# Reading mutations in an antibody against ParE

The target is the plasmid stabilization system protein ParE from Pedobacter, possibly just one domain of it.

Target sequence: MEIKWNKLAVKQLLDAIQYLEDNELFAYAEKIEKEILSKIKSLPKTSQIYQLDRLKKKNNGDFHAFEVDRYRISYRKMPKEIRILRIRHSSRRPFTR

Starting antibody Fv: VH: EVQLVESGGGLVQPGGSLRLSCAASGFSILFQPMHWVRKAPGKGLEWVARIEAHDGDTRYADSVKGRFTISADTSKNTAYLQMNSLRAEDTAVYYCSRSKGRNYPYLAYWGQGTLVTVSS VL: DIQMTQSPSSLSASVGDRVTITCRASQDIGNLLAWYQEKPGKAPKLLIYSADKLHSGVPSRFSGSRSGTDFTLTISSLQPEDFATYYCQQYSSDPLTFGQGTKVEIK

Predicted starting complex, target first:
Amino acid sequence: MEIKWNKLAVKQLLDAIQYLEDNELFAYAEKIEKEILSKIKSLPKTSQIYQLDRLKKKNNGDFHAFEVDRYRISYRKMPKEIRILRIRHSSRRPFTR
Amino acid sequence: EVQLVESGGGLVQPGGSLRLSCAASGFSILFQPMHWVRKAPGKGLEWVARIEAHDGDTRYADSVKGRFTISADTSKNTAYLQMNSLRAEDTAVYYCSRSKGRNYPYLAYWGQGTLVTVSS
Amino acid sequence: DIQMTQSPSSLSASVGDRVTITCRASQDIGNLLAWYQEKPGKAPKLLIYSADKLHSGVPSRFSGSRSGTDFTLTISSLQPEDFATYYCQQYSSDPLTFGQGTKVEIK
């Protein structure tokens, strides 16, 4: 099973790290990046444990999310692929669906 | 744990070519810029090249532009430096490196280096 | 390109000495300067970033400071493991550039 990233999710992770580093939170930025990437790497083995993304209006069981500290990671599980859709800080307004 | 392991160094004649590899572990090179830095005998450190794998952006020192190509294979988590048209002044230990932060390239993580000798 | 002029090129010192190394940037780089330690046969090691911030695991006898485009690395009490070559590096703009190095030798 292959893990793939939407361009939006890549940008959102990079923007989150840049924000933390611009505020001199280098240790926290490193910790958060490592923890997010570690949980994403484990998704092929543990993806059925995480809750359905209830913020996704049209969710036929493929769409899931988990949180790392204040960051919500949304992904879609498909037969041969897990796709990372977005990474958002929980203090921001939710995406409209 | 972040680890960087260089390989591919050796002895080559002027005008020759070598490809260096930097195998990364403990992070994804998709998200972290990868750098090459060299140290020639009797000289200081010189930055050589950078790649941002997520969009393919590359930058080079003027001393190597047109001769060296940095690349990345994210499926192998490995960066490469293709060195063509080698000159005696390219003789150096070559290090791959990663910054501590993505946008602030103070180089916190370094490999052990690989020696390239360009000699007749 | 931003030129980094480092001085002295070498110095001799004894264990316990206070050692000061300077680096001057050819243009304003703000605080975007790092210091590295290099020992023979080993990779460079980051000491200081953002001109004055100590990297994780670096002993507190190392410190950095900035005055305009002049930057200083200070070792308050030199230890046997501190005999090495030290480099400054600007990261304000590409290409990244290093000073020429300062070799700290035992007296």
């Amino acid at each position: 099973m292959e893990i793939k990233w939407n361009k939006l999710a890549v940008k959102q992770l990079l923007d989150a790290i840049q924000y933390l580093e611009d505020n001199e939170l280098f240790a926290y930025a490193e910790k958060i990046e490592k923890e997010i990437l570690s949980k994403i790497k484990s998704l092929p083995k543990t993806s059925q444990i995480y809750q359905l993304d209830r913020l996704k209006k049209k969710n036929n069981g493929d769409f899931h999310a988990f949180e790392v500290d204040r960051y919500r990671i949304s992904y879609r599980k498909m037969p041969k692929e897990i796709r990372i859709l977005r990474i958002r800080h929980s203090s921001r307004r939710p995406f409209t669906r | 744990e972040v680890q960087l392991v260089e390989s591919g160094g050796g002895l080559v004649q002027p005008g020759g070519s070598l490809r260096l590899s930097c195998a990364a572990s403990g992070f994804s090179i998709l998200f972290q810029p990868m750098h090459w830095v060299r140290k020639a005998p009797g000289k200081g450190l010189e930055w050589v090249a950078r790649i941002e794998a997520h969009d393919g952006d590359t930058r080079y020192a003027d001393s190597v532009k047109g001769r060296f190509t940095i690349s990345a294979d994210t499926s192998k988590n490995t960066a490469y430096l293709q060195m063509n048209s080698l000159r005696a002044e390219d003789t150096a230990v070559y290090y791959c490196s990663r910054s501590k932060g993505r946008n602030y390239p103070y180089l916190a993580y370094w490999g052990q280096g690989t020696l390239v000798t360009v000699s007749s | 390109d931003i030129q980094m002029t480092q001085s002295p090129s070498s110095l001799s010192a004894s264990v316990g000495d206070r050692v000061t190394i300077t680096c001057r940037a050819s243009q304003d780089i703000g605080n975007l300067l790092a210091w590295y330690q290099e020992k023979p046969g080993k990779a460079p090691k980051l000491l200081i970033y953002s001109a004055d911030k100590l990297h994780s695991g670096v002993p507190s006898r190392f410190s950095g400071s900035r005055s305009g485009t002049d930057f200083t690395l200070t070792i308050s009490s030199l230890q046997p493991e501190d005999f090495a070559t030290y480099y400054c590096q600007q990261y304000s703009s590409d290409p990244l550039t290093f000073g020429q190095g300062t070799k700290v030798e035992i007296k």

The site is mostly helical. It includes the target's hydrophobic V10, L13, L14, I17, F26 and L37, acidic E21, D22, E30 and E33, and polar Q18 and K34, with W5 on a strand and E24 in a loop. Antibody residues are marked VH or VL and numbered sequentially along each chain.

Every structure and outcome here is computed, and none is measured. Each mutant is made from, and compared with, the best design so far, called the template.

## VH Q32H

The starting antibody has no reliable pose, so VH Q32, in CDR-H1, has no known partner. What happens when its amide becomes an imidazole ring?

The mutation is predicted to be very helpful, and the mutant becomes the template. VH H32 hydrogen-bonds to target E33 and lies against it. A fairly rigid ring that can donate a hydrogen bond to the carboxylate probably helps fix the loop in place.

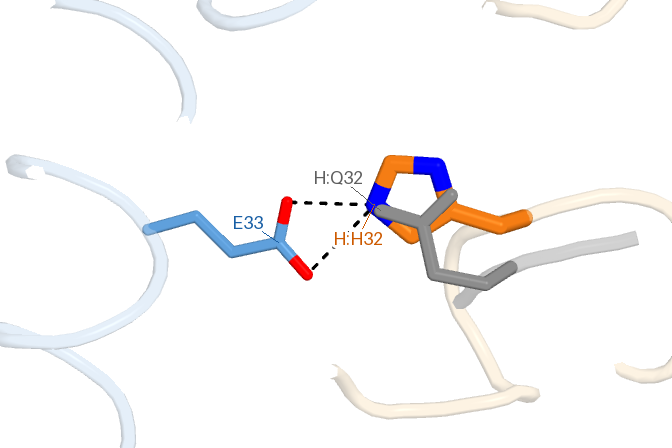
VH Q32H beside target E33, with the old side chain gray, the new one orange and target residues blue. These views use one predicted model apiece and draw its polar contacts as dashes; only those that persist from model to model count as bonds in the text.

## VH F31S and H54I

VH F31 nestles among target W5, V10, L13, L14 and L37, while VH H54, in CDR-H2, rests on target L14. How does the antibody fare with serine and isoleucine there?

It scores far below the template and no longer settles into a credible pose. Serine probably leaves the hydrophobic patch unfilled, though isoleucine may share the blame.

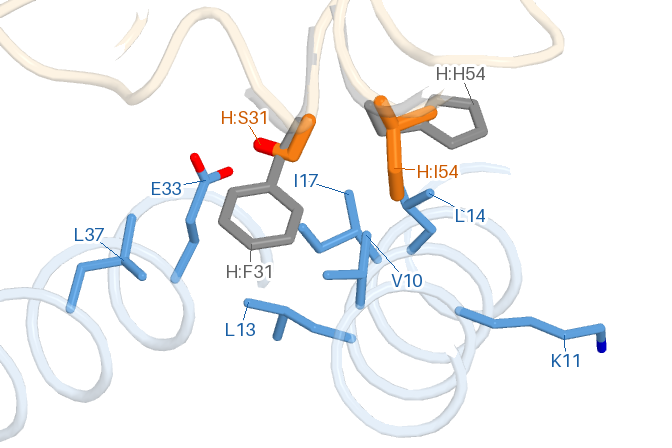
VH F31S and H54I laid onto the template's pose, near target V10, L13, L14, I17 and L37.

## VH S28I and Y109R

VH S28 grazes target E33 and L37, and VH Y109, in CDR-H3, hydrogen-bonds to target E30. Do isoleucine and arginine suit these neighbors?

The pair is predicted to be harmful. VH I28 only brushes target L37, and VH R109 hardly reaches E30. VH Y104 gains contact with target F26 and hydrogen bonds to the backbone of E21 and D22, but neither new side chain appears to contribute much.

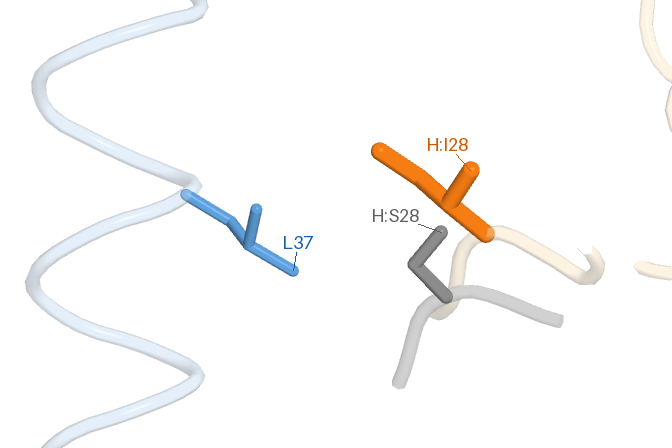
VH S28I near target L37.

## VH S28H and R102E

VH S28 lies lightly against target E33 and L37, as VH R102, in CDR-H3, does against L14 and Q18. What follows from a ring at the first position and a reversed charge at the second?

The mutant falls far below the template, with no dependable pose. Glutamate may be repelled by this acidic site, or histidine may crowd CDR-H1; the pairing cannot tell us which.

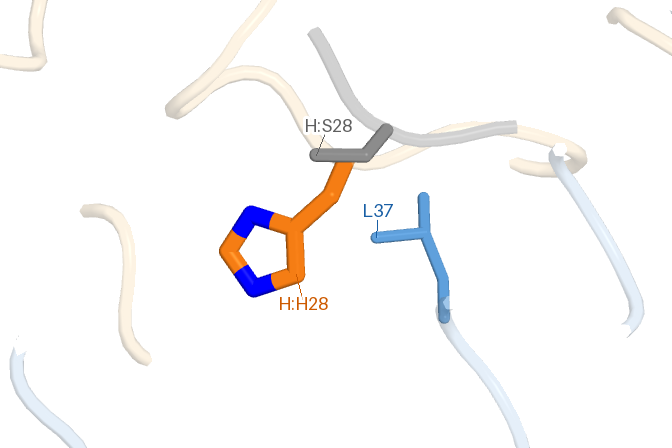
VH S28H near target L37.

## VH Y104L and Y106H

VH Y104 contacts target Q18 and D22 and hydrogen-bonds to the latter, while VH Y106 skims target F26. What does replacing both tyrosines do?

The change is predicted to be harmless but no improvement, so the template stays. VH L104 leans on target F26, VH H106 has no lasting partner, and the VH R102 backbone bonds to target E21. Gains and losses seem to cancel.

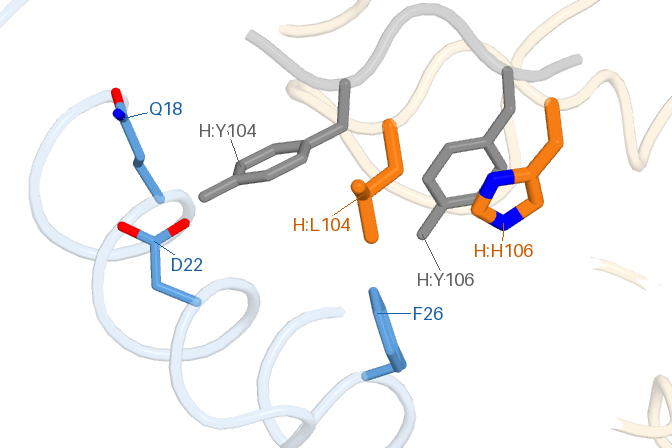
VH Y104L and Y106H with target Q18, D22 and F26.

## VH F27W and F31D

VH F27 just reaches target E33, and VH F31 sits in the hydrophobic patch around target L13. How do a larger ring and a small acid compare?

Together they are predicted to be very harmful, and the pose becomes uncertain. Burying aspartate among nonpolar side chains is a likely cost, although tryptophan's share is unknown.

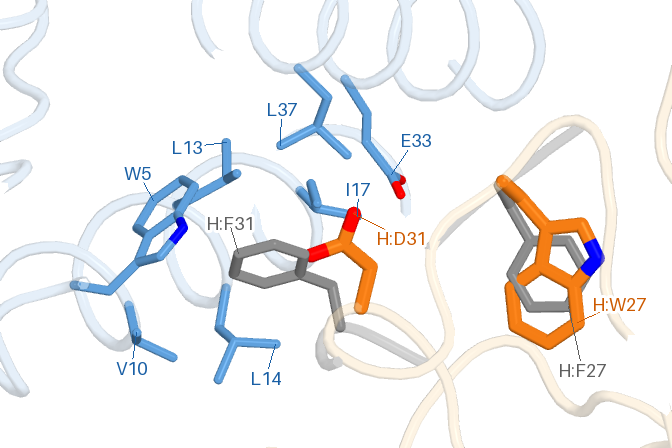
VH F27W and F31D laid onto the template's pose, near target W5, V10, L13, L14, E33 and L37.

## VH N103R and Y104H

VH N103 makes glancing contact with target Q18, and VH Y104 touches Q18 and hydrogen-bonds to D22. What do arginine and histidine make of this stretch?

This mutant scores far above the template and replaces it. VH R103 lies along target Q18 and forms a salt bridge with D22, while VH H104 settles against target E21 and F26.

CDR-H1 gains too: the VH S28 backbone bonds to target E33, VH L30 meets V10, and VH F31 adds I17, although VL Y49 leaves target F26. Positive charge beside the acidic residues plausibly helps, but neither mutation can be credited alone.

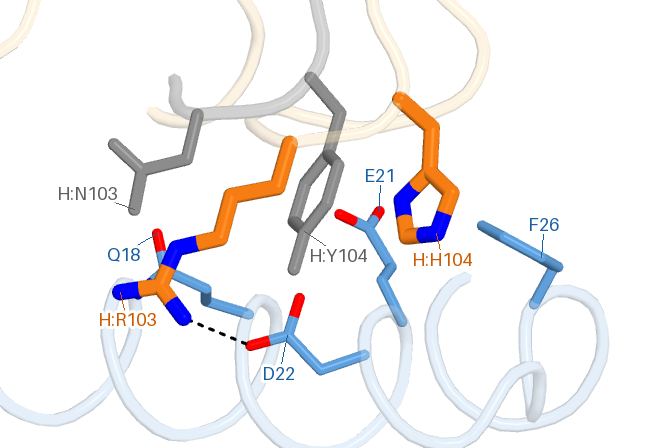
VH N103R and Y104H with target Q18, E21, D22 and F26.

## VH F27W and L30I

VH F27 is at the fringe of target E33, and VH L30 rests on target V10. How does CDR-H1 respond to two changes that keep their chemical class?

The result lands far below the template. VH W27 finds no stable partner, and VH I30 only grazes target V10 and L14. The VH R102 backbone gains a bond to target E21, but VH S28 loses its bond to E33 and VH F31 loses I17. Extra bulk or altered branching may shift the loop.

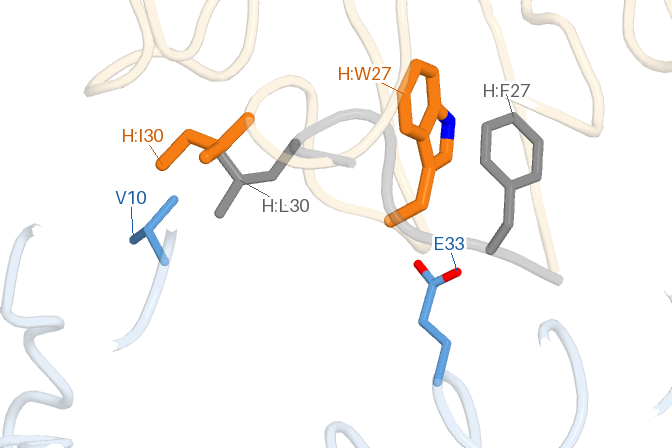
VH F27W and L30I with target V10 and E33.

## VH H54D

VH H54 lies against target L14. What difference does aspartate make on its own?

It is predicted to be very harmful. VH D54 still touches target L14, and VL Y49 regains F26, but VH R102 loses L14, VH F31 loses I17, and the VH S28 bond to E33 disappears. A carboxylate at the edge of a hydrophobic patch probably unsettles the surrounding fit.

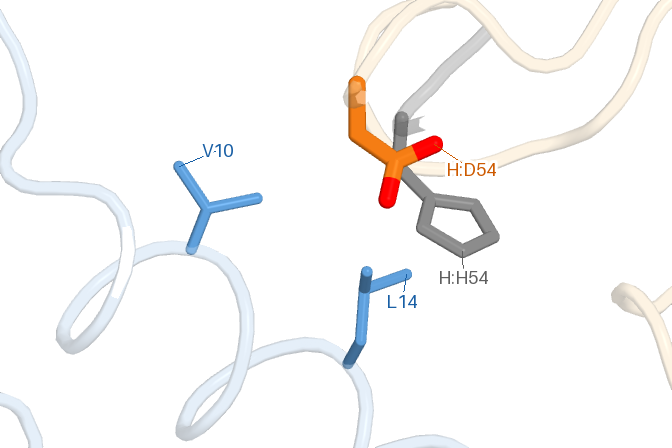
VH H54D with target V10 and L14.

## VH F31K

VH F31 now touches target W5, V10, L13, L14, I17 and L37. Can lysine, with its long carbon chain and charged tip, take that place?

The mutant scores far below the template and has no trustworthy pose. This single mutation shows that the position matters in its own right. Together with the serine and aspartate mutants, it suggests the patch needs a large nonpolar side chain.

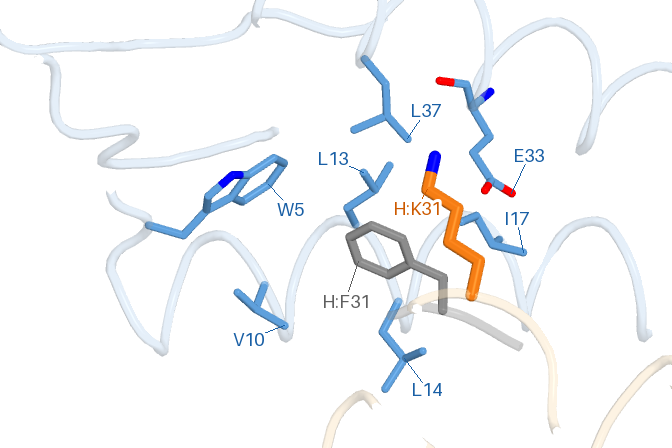
VH F31K laid onto the template's pose, near target W5, V10, L13, L14, I17 and L37.

## VH S28I and R102K

VH S28 bonds to target E33 through its backbone, while VH R102 touches target L14 and hydrogen-bonds to Q18. What comes of adding a branched side chain and exchanging one base for another?

The combination is predicted to be very harmful. VH I28 reaches target L37 but gives up the E33 bond, and VH K102 holds no steady contact. VH F31 loses target I17, and VL Y49 takes over F26 from VH K100. Lysine may lack arginine's reach and hydrogen-bonding range, while isoleucine may displace CDR-H1.

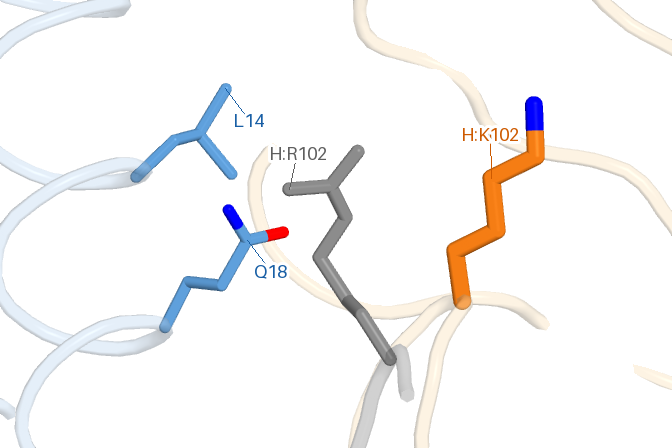
VH R102K with target L14 and Q18.

## VH F31T and R102E

VH F31 fills the hydrophobic patch, and VH R102 spans target L14 and Q18. Where do threonine and glutamate leave the design?

They leave it far below the template, without a convincing pose. Threonine is probably too small for the patch, and glutamate adds negative charge near an acidic surface. Either could account for the drop.

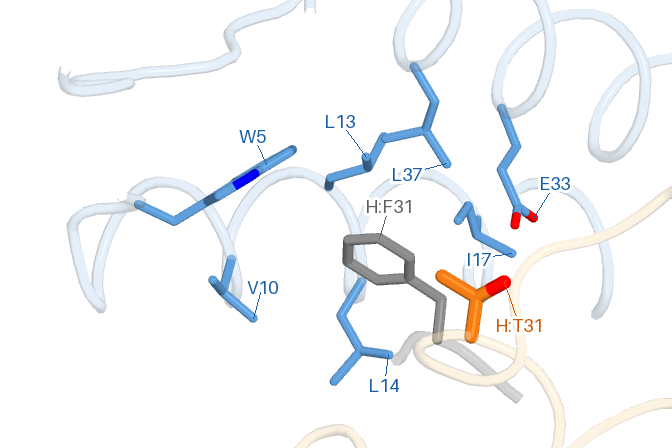
VH F31T laid onto the template's pose, near target W5, V10, L13, L14, I17 and L37.

## VH S28G and K100R

VH S28 uses its backbone to bond to target E33, and VH K100, in CDR-H3, lies against target F26. What is the effect of removing one side chain and enlarging the other?

The pair is predicted to be helpful and is carried into the template. VH G28 keeps the backbone bond and VH R100 keeps target F26, so the contacts do not explain the gain. Glycine may relax the loop, or arginine's flat end may suit the aromatic ring.

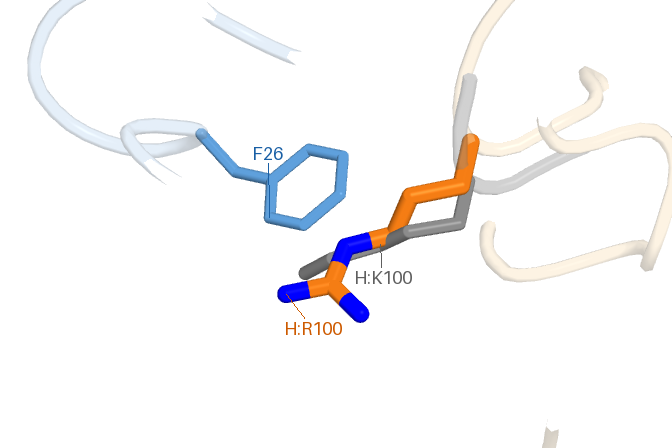
VH K100R beside target F26.

## VH R100K and Y109R

VH R100 rests on target F26, while VH Y109 lies against target E30 and hydrogen-bonds to it. How do a return to lysine and a new arginine fare near that glutamate?

The mutant scores far below the template. Yet both new residues form salt bridges with target E30, VH K100 keeps F26, and VL Y49 joins it there. The contacts offer no clear reason, though two neighboring positive charges may compete for one carboxylate.

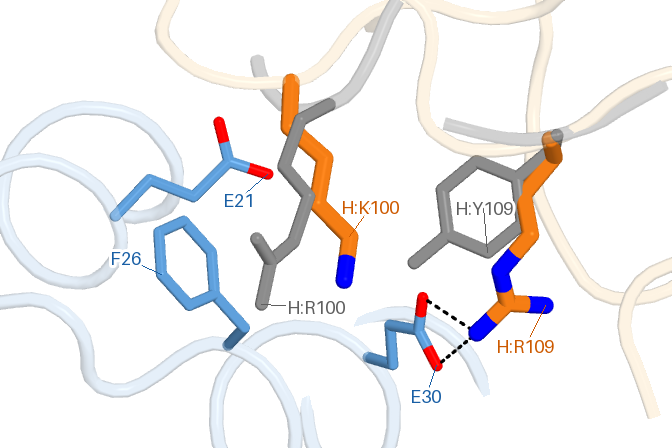
VH R100K and Y109R with target E21, F26 and E30.

## VH Y109N and VL H55Q

VH Y109 touches and hydrogen-bonds to target E30, whereas VL H55, in CDR-L2, has no regular partner. What happens with an amide at each position?

The mutations are predicted to be harmless, scoring about level with the template, and are not kept. Neither new residue holds on to the target, but VH R100 gains target E21 and VL Y49 gains F26. The tyrosine's bond thus looks dispensable here, so its loss alone probably does not explain the VH Y109R mutants.

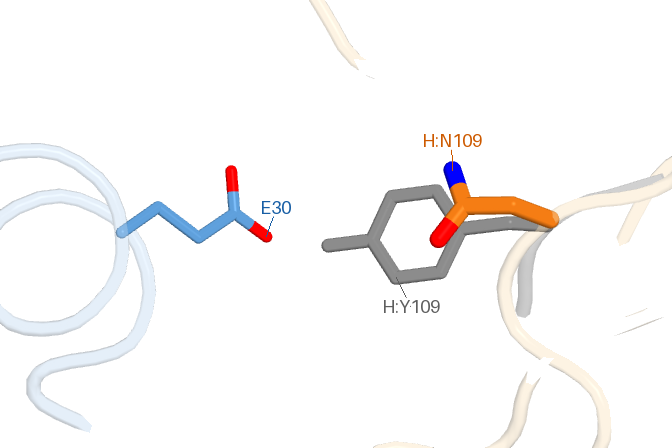
VH Y109N beside target E30.

## What this target wants

The best design carries VH S28G, Q32H, K100R, N103R and Y104H. It scores far above the start and has a confidently modelled interface.

Its sequence: VH: EVQLVESGGGLVQPGGSLRLSCAASGFGILFHPMHWVRKAPGKGLEWVARIEAHDGDTRYADSVKGRFTISADTSKNTAYLQMNSLRAEDTAVYYCSRSRGRRHPYLAYWGQGTLVTVSS VL: DIQMTQSPSSLSASVGDRVTITCRASQDIGNLLAWYQEKPGKAPKLLIYSADKLHSGVPSRFSGSRSGTDFTLTISSLQPEDFATYYCQQYSSDPLTFGQGTKVEIK

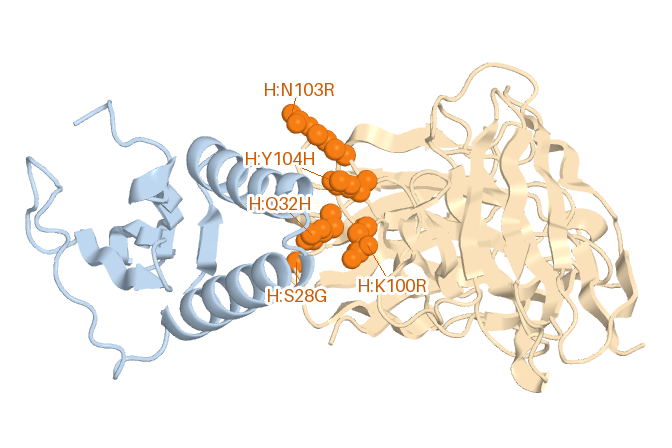
The whole complex, with the target pale blue, the antibody pale orange and side chains that differ from the start as orange spheres.

The predictions favor a hydrophobic anchor: phenylalanine at VH 31 against target W5, V10, L13, L14, I17 and L37, flanked by VH L30 on V10 and VH H54 on L14. Beside it, they favor holding target E33 with histidine at VH 32 and the backbone of a small residue at VH 28.

In CDR-H3, they favor arginine at VH 100 against target F26, at VH 102 bonding to Q18, and at VH 103 pairing with D22. Histidine at VH 104 touches target F26 and hydrogen-bonds to D22 and the E21 backbone. VH Y109 bonds to target E30 but appears replaceable, and VL K53 adds an untested salt bridge to target E24.

The clearest things to avoid are lysine at VH 31 and aspartate at VH 54. Paired mutations also argue, less directly, against small polar residues at VH 31, bulk at VH 27 or 28, replacing VH R102, and arginine at VH 109, even when it forms a salt bridge.